# Designing a minibinder around a target tyrosine

A tyrosine sits beside a phenylalanine on one helix of the target, an endonuclease domain-containing protein from Sphingomonadales. An 85-residue helical minibinder is modelled against this surface.

Target: MAEIAKFAHEMRRNPTEPEVRLWRALSNRQLGGHKFRRQTEIGPFIVDFFCPQKALAVEVDGETHDIEHDLRRDTALGYFGVKVLHFANPDVTGNRDGVLTAILGVLHETPDRWERPHPNPSPEGEGLKAEN

Starting binder: NKSEKEKTYEEIKKKIDEILNKYKGDLESKENKKKIAKELLELFVKYGLITEEEVDDLYDFLVNEDVKIMVKFMISLARHKLRNQ

Modelled complex:
């Protein structure tokens, strides 16, 4: 059963139907001109959708999850400057417009966080992971 | 040239490795995970990467994870914090 521990570590999966429906509205900068990415790695975590400009993660939650674990994970993501929004599958399938309105509201209220100015807004230290 | 941030990042990774080496042979015991988490958080406070007020929440997160996840979290956090200073 060592295989179970590997799978619990975070197996990348095919998107669920609610995730597909939400992505159709988030992709191609459709929501307020903001760019989202899917299945984004942040530290040891993979989040469902991520807007780098605002450091906003959006998670579509299934019926089974550990609320205490989710709270600890959200807190940990906060140390990377990431804010997390959670929506249940039924909300995405039954009220996608309400979900999008909530996401857009948070995007509007959130200052840009994709680059903490390090003295200037021009090229922050390139060279991270840069090859020679 | 290599920035001071890159030198600091490499130094922190070495110190994380030193902490882990103290407990090699039994990294995943509950007692040792608690000690590792405390030492890692003390290191990060010393380097100004987190504040003392942030320690309790991070400790609760770290002790509930495998050491592999704990280490990946701390290394990623160091890079993130140094990049954004």
């Amino acid at each position: 059963m060592a295989e179970i521990a590997k799978f619990a570590h975070e197996m990348r999966r095919n998107p669920t139907e609610p995730e597909v429906r939400l992505w159709r509205a988030l992709s191609n900068r459709q929501l307020g001109g903001h760019k989202f990415r899917r299945q984004t790695e942040i530290g040891p975590f993979i989040v469902d959708f991520f807007c780098p400009q605002k450091a906003l993660a959006v998670e579509v939650d299934g019926e089974t999850h550990d609320i205490e674990h989710d709270l600890r994970r959200d807190t940990a993501l906060g140390y990377f400057g990431v804010k997390v929004l959670h929506f249940a599958n039924p909300d995405v399938t039954g009220n996608r417009d309400g979900v999008l309105t909530a996401i857009l509201g948070v995007l509007h209220e959130t200052p840009d966080r994709w680059e903490r100015p390090h003295p200037n807004p021009s090229p922050e230290g390139e060279g991270l992971k840069a090859e020679n | 040239n290599k920035s001071e941030k890159e030198k600091t990042y490499e130094e922190i990774k070495k110190k994380i490795d030193e902490i882990l080496n103290k407990y090699k042979g039994d990294l995943e015991s509950k007692e040792n995970k608690k000690k590792i988490a405390k030492e890692l958080l003390e290191l990060f406070v010393k380097y100004g990467l987190i504040t003392e007020e942030e320690v309790d929440d991070l400790y609760d997160f770290l002790v509930n994870e495998d050491v592999k996840i704990m280490v990946k979290f701390m290394i990623s956090l160091a890079r993130h914090k140094l990049r954004n200073q």

All structures and outcomes here are computational estimates, and none has been measured. Every mutation is in the binder, and each variant is compared with the parent sequence, the best design so far.

## Helix 3 and the binder's tail

Binder E54, in helix 3, rests against target Y79, while Q85 has no lasting contact. Is E54Y+Q85L likely to hurt the interaction?

Result: Yes, a large loss is predicted, and no reliable pose emerges. Position 54 is the likelier cause, though the pair is not separated.

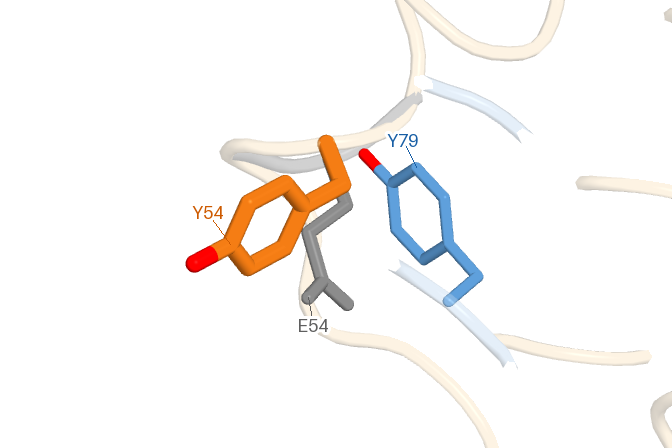
E54Y overlaid on the parent pose near Y79, with old side chains gray, new ones orange and target residues blue. The close-ups each come from a single predicted structure, whose polar contacts are dashed; a bond that most other predictions lack is treated as absent in the text.

Binder N84 and Q85 make no lasting contact. Should N84R+Q85H be considered a gain-of-binding variant?

Result: No, predicted binding is neutral. Neither new side chain engages the target.

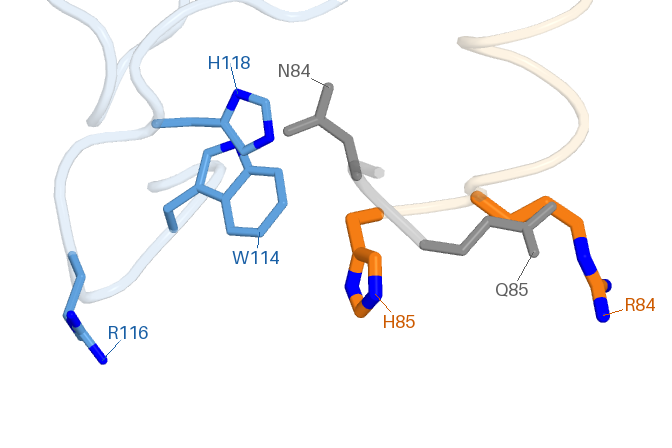
N84R+Q85H near target W114, R116 and H118.

Binder E54 meets target Y79, K72 touches target P44 and forms a salt bridge with E41, and R79 has no stable partner. Is E54R+K72E+R79V a gain or a loss?

Result: Seemingly a large predicted loss, with no trustworthy pose. Putting glutamate opposite target E41 could turn attraction into repulsion, but the other mutations may share the blame.

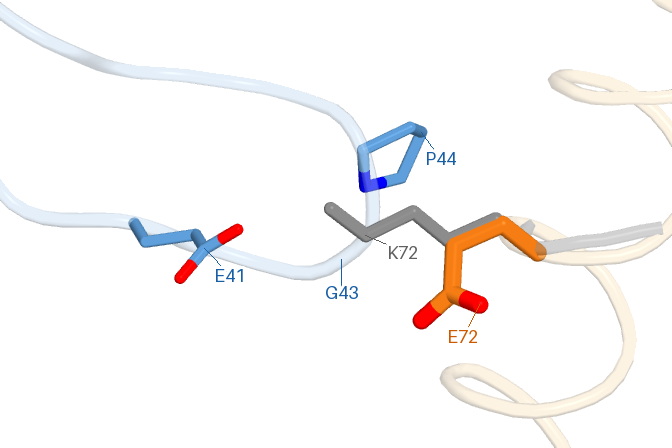
K72E overlaid on the parent pose beside target E41, G43 and P44.

Binder R83 and Q85 hold no steady contacts. Would R83Y+Q85T weaken the interaction?

Result: No, the prediction stays about the same. The replacements find no partners either, suggesting that the tail contributes little.

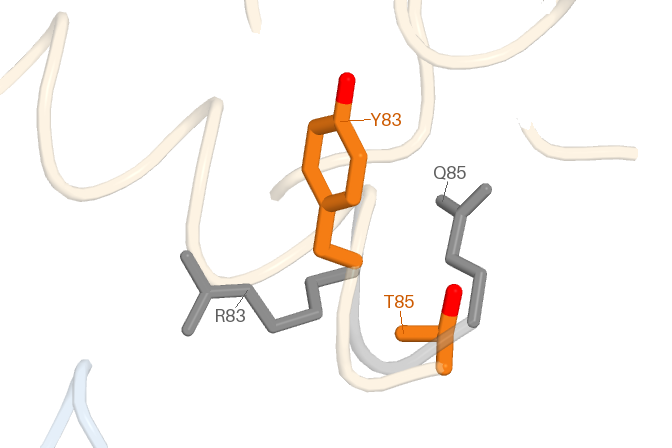
R83Y+Q85T, with no target residue close enough to draw.

## The face toward target R72 and Y79

Binder F61 lies against target F45, R72 and A76, E54 meets Y79, and E65 grazes H69. Does E54D+F61V+E65R gain binding?

Result: No, it is predicted to lose binding. D54 hydrogen-bonds to Y79 and R65 still grazes H69, but V61 keeps only A76. The pose shifts, and binder N64 leaves target R72. Valine probably cannot fill the ring's space, though its effect is not isolated.

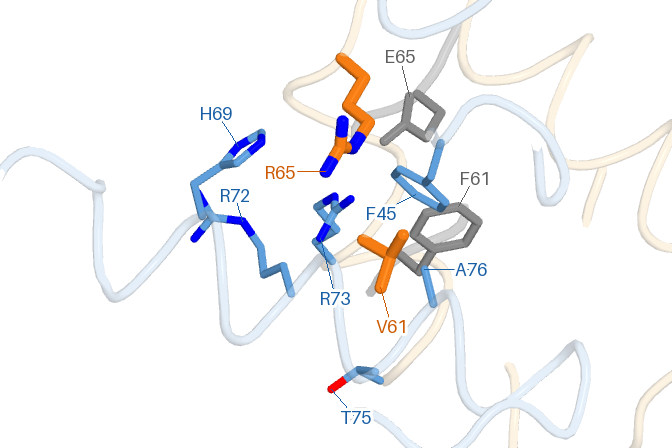
F61V+E65R among target F45, H69, R72 and A76.

Binder D60 just brushes target R72. Is D60Q a gain or a loss?

Result: Seemingly a wash in the prediction. Glutamine brushes R72 too, so the charge here appears dispensable.

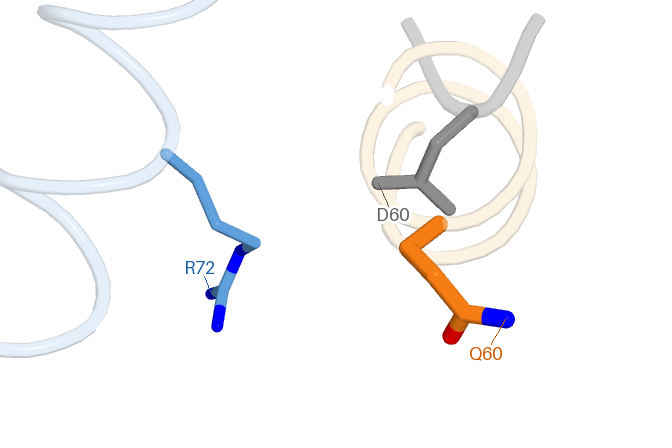
D60Q beside target R72.

Binder D17 has no stable contact, D57 skims target Y79, and I69 leans on target P44. Is D17E+D57T+I69T likely to hurt?

Result: No, it is predicted to help, and becomes the parent sequence. E17 reaches target I4 and hydrogen-bonds to the M1 backbone, T57 skims T75 and Y79, and T69 keeps P44. Glutamate's extra length may help, but the credit cannot be divided.

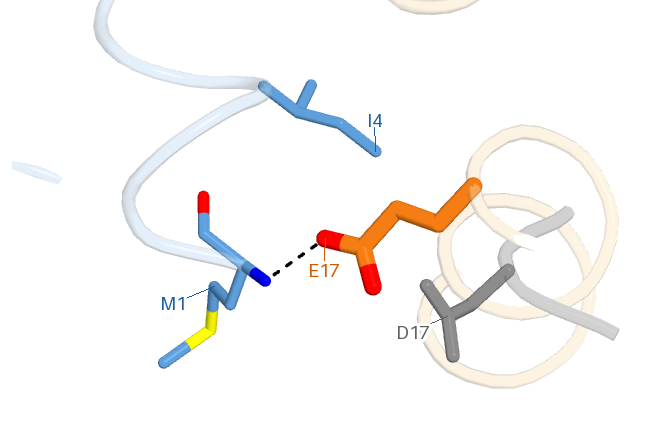
D17E beside target M1 and I4.

Binder E54 still rests on target Y79. Should E54Q count as a gain?

Result: No, predicted binding falls sharply. Q54 also rests on Y79, so contacts do not explain the drop. Glutamine has nearly the same shape, which suggests that the negative charge matters.

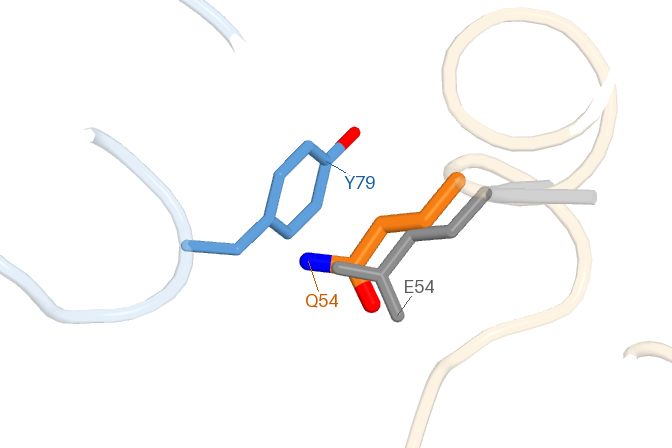
E54Q against target Y79.

## Helix 4 and its neighbours

Binder V67 lightly touches target F7, and N84 has no steady partner. Which way does V67H+N84D go?

Result: Seemingly neither way; the prediction is level. The pose shifts, but H67 only grazes F7 and D84 stays unengaged.

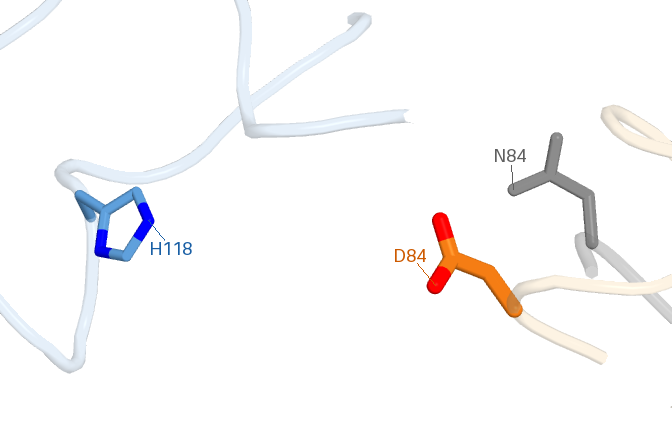
N84D near target H118.

Binder F73 nestles against target P44, A76 and F80. Would F73A harm the interaction?

Result: Yes, the predicted harm is severe, and no dependable pose remains. Removing the ring probably leaves a cavity in the hydrophobic centre of the interface.

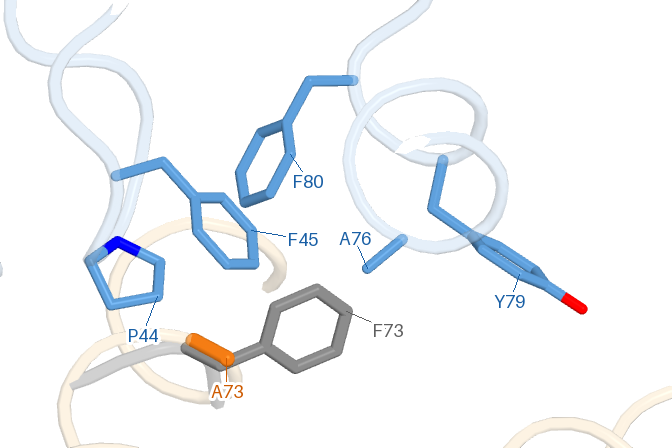
F73A overlaid on the parent pose among target P44, F45, A76, Y79 and F80.

Binder N64 lies along target R72, while Y9 has no lasting contact. Is Y9F+N64S a gain-of-binding variant?

Result: No, it loses predicted binding. S64 keeps R72 and even adds a hydrogen bond to it, while F9 stays unengaged. The contacts leave this loss unexplained.

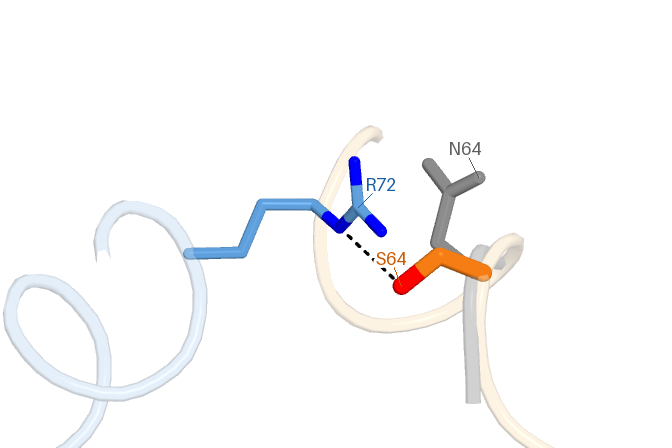
N64S beside target R72.

Binder E54 meets target Y79, and K72 pairs with target E41 while lying over G43 and P44. Is E54A+K72M a gain or a loss?

Result: Seemingly a loss in the prediction. The pose shifts, A54 retains Y79, and M72 keeps only P44. Losing either the salt bridge or the charge at 54 could account for it.

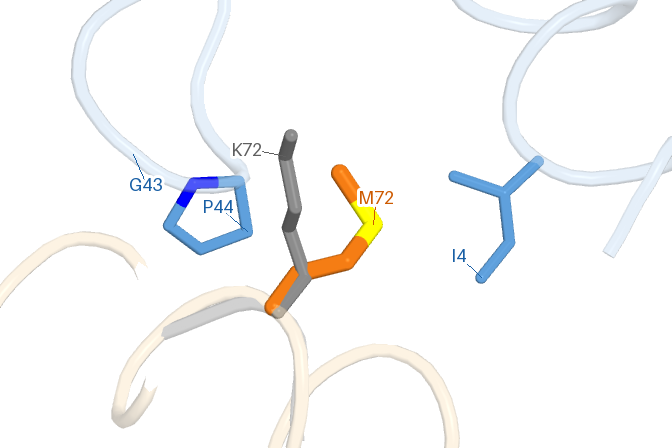
K72M near target I4, G43 and P44.

## Around the edges of the site

Binder K2 has no stable partner, and N64 touches target R72. Is K2E+N64H likely to be harmful?

Result: No, predicted binding improves, and this becomes the parent sequence. H64 lies against R72, while E2 makes no steady contact. A ring may cover arginine's flat end better than asparagine or serine does, although K2E could also contribute.

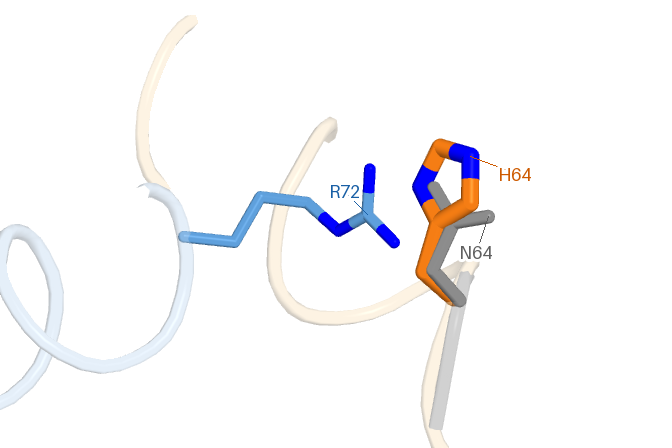
N64H against target R72.

Binder V45, in helix 2, makes no lasting contact. Does V45I gain binding?

Result: No, it is computed to be neutral. I45 stays off the interface, and binder F73 gives up a contact with target F45 at no evident cost.

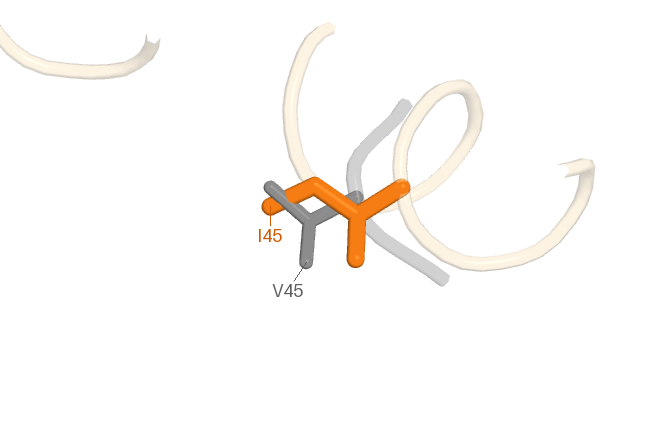
V45I, with no target residue in drawing range.

Binder T57 only skims target T75 and Y79. Is T57E a gain or a loss?

Result: Seemingly a predicted gain, and it is carried forward. In a shifted pose, E57 settles against both residues and hydrogen-bonds to Y79. Glutamate probably supplies reach that threonine and the original aspartate lack.

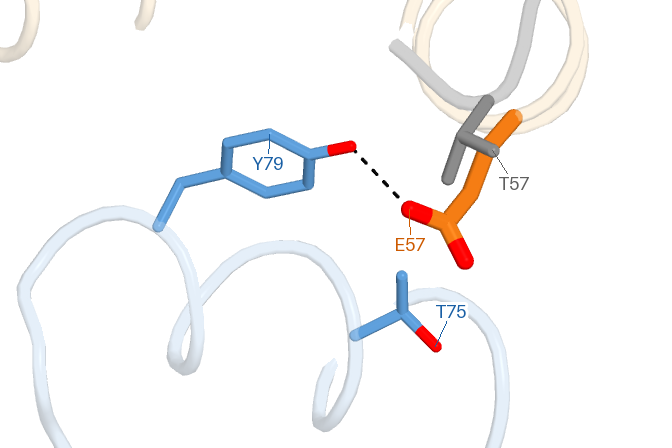
T57E beside target T75 and Y79.

Binder I75 leans on target I4. Would I75M hurt the interaction?

Result: No, predicted binding holds about level. The pose moves and M75 has no steady contact, so touching I4 here seems optional.

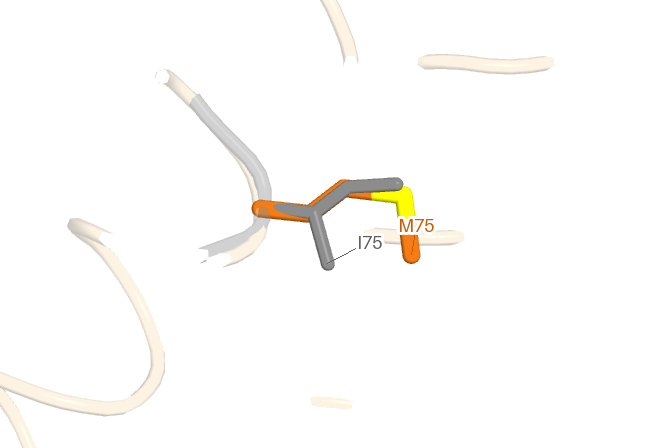
I75M, with no target residue near enough to show.

Binder D60 still brushes target R72. Should D60T be considered a gain?

Result: No, the prediction is neutral. T60 brushes R72 in a shifted pose, again suggesting a tolerant position.

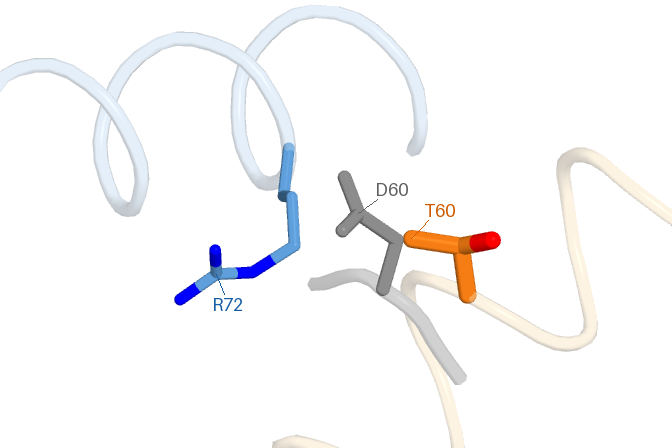
D60T beside target R72.

Binder E57 contacts target T75 and hydrogen-bonds to Y79, while S76 sits against target F80. Is E57I+S76D a gain or a loss?

Result: Seemingly a large predicted loss. The pose shifts, I57 loses Y79 and merely grazes T75, and D76 presses on G43 and F80. Both the missing hydrogen bond and a charge beside a nonpolar ring are plausible causes.

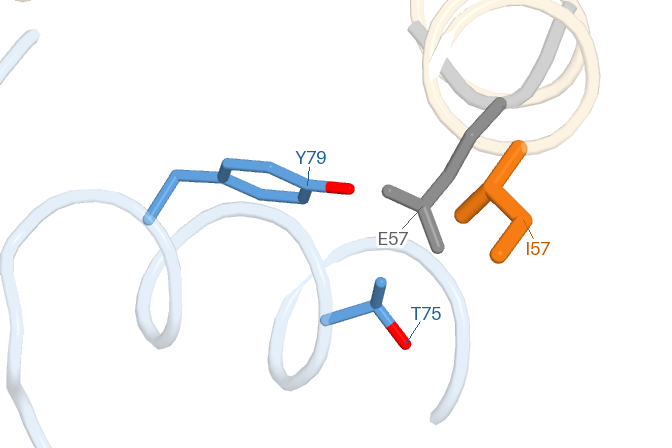
E57I near target T75 and Y79.

## What this target wants

The best design is the T57E variant. It differs from the start by K2E+D17E+D57E+N64H+I69T and is predicted to bind far better, with a confidently modelled interface.

Final binder: NESEKEKTYEEIKKKIEEILNKYKGDLESKENKKKIAKELLELFVKYGLITEEEVDELYDFLVHEDVKTMVKFMISLARHKLRNQ

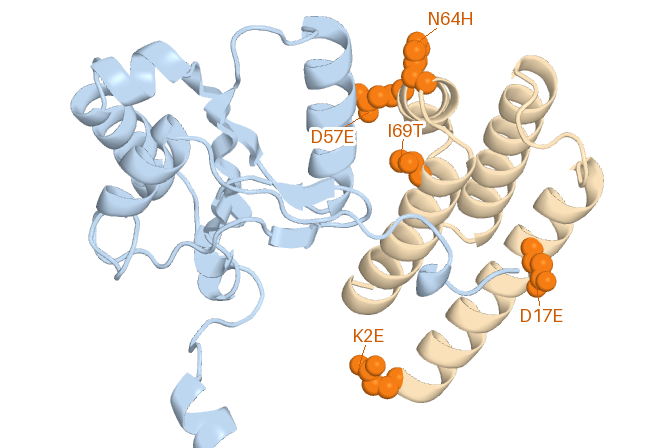
The final complex, with the target pale blue, the binder pale orange and side chains changed from the start as orange spheres.

The predictions favor a hydrophobic centre with well-placed polar residues around it. Binder F73 supplies a large ring against target P44, A76 and F80, and F61 covers target F45, R72 and A76. Binder L58 and L77 also meet target Y79, although neither is varied here.

Beside target Y79, the predictions favor glutamate at binder positions 54 and 57, each supported by a single mutation. They also favor lysine at binder 72 for target E41, histidine at 64 against target R72, and serine over aspartate at 76, though this evidence comes from combined mutations. E17 and T69 likewise arrive in a combination, and E17's contacts do not persist in the final model.

The changes to avoid are shrinking the central rings, replacing either glutamate beside Y79, and breaking the salt bridge. The substitutions at binder positions 45, 60, 67 and 75, and those confined to the tail, make little predicted difference. An added hydrogen bond alone does not ensure a predicted gain.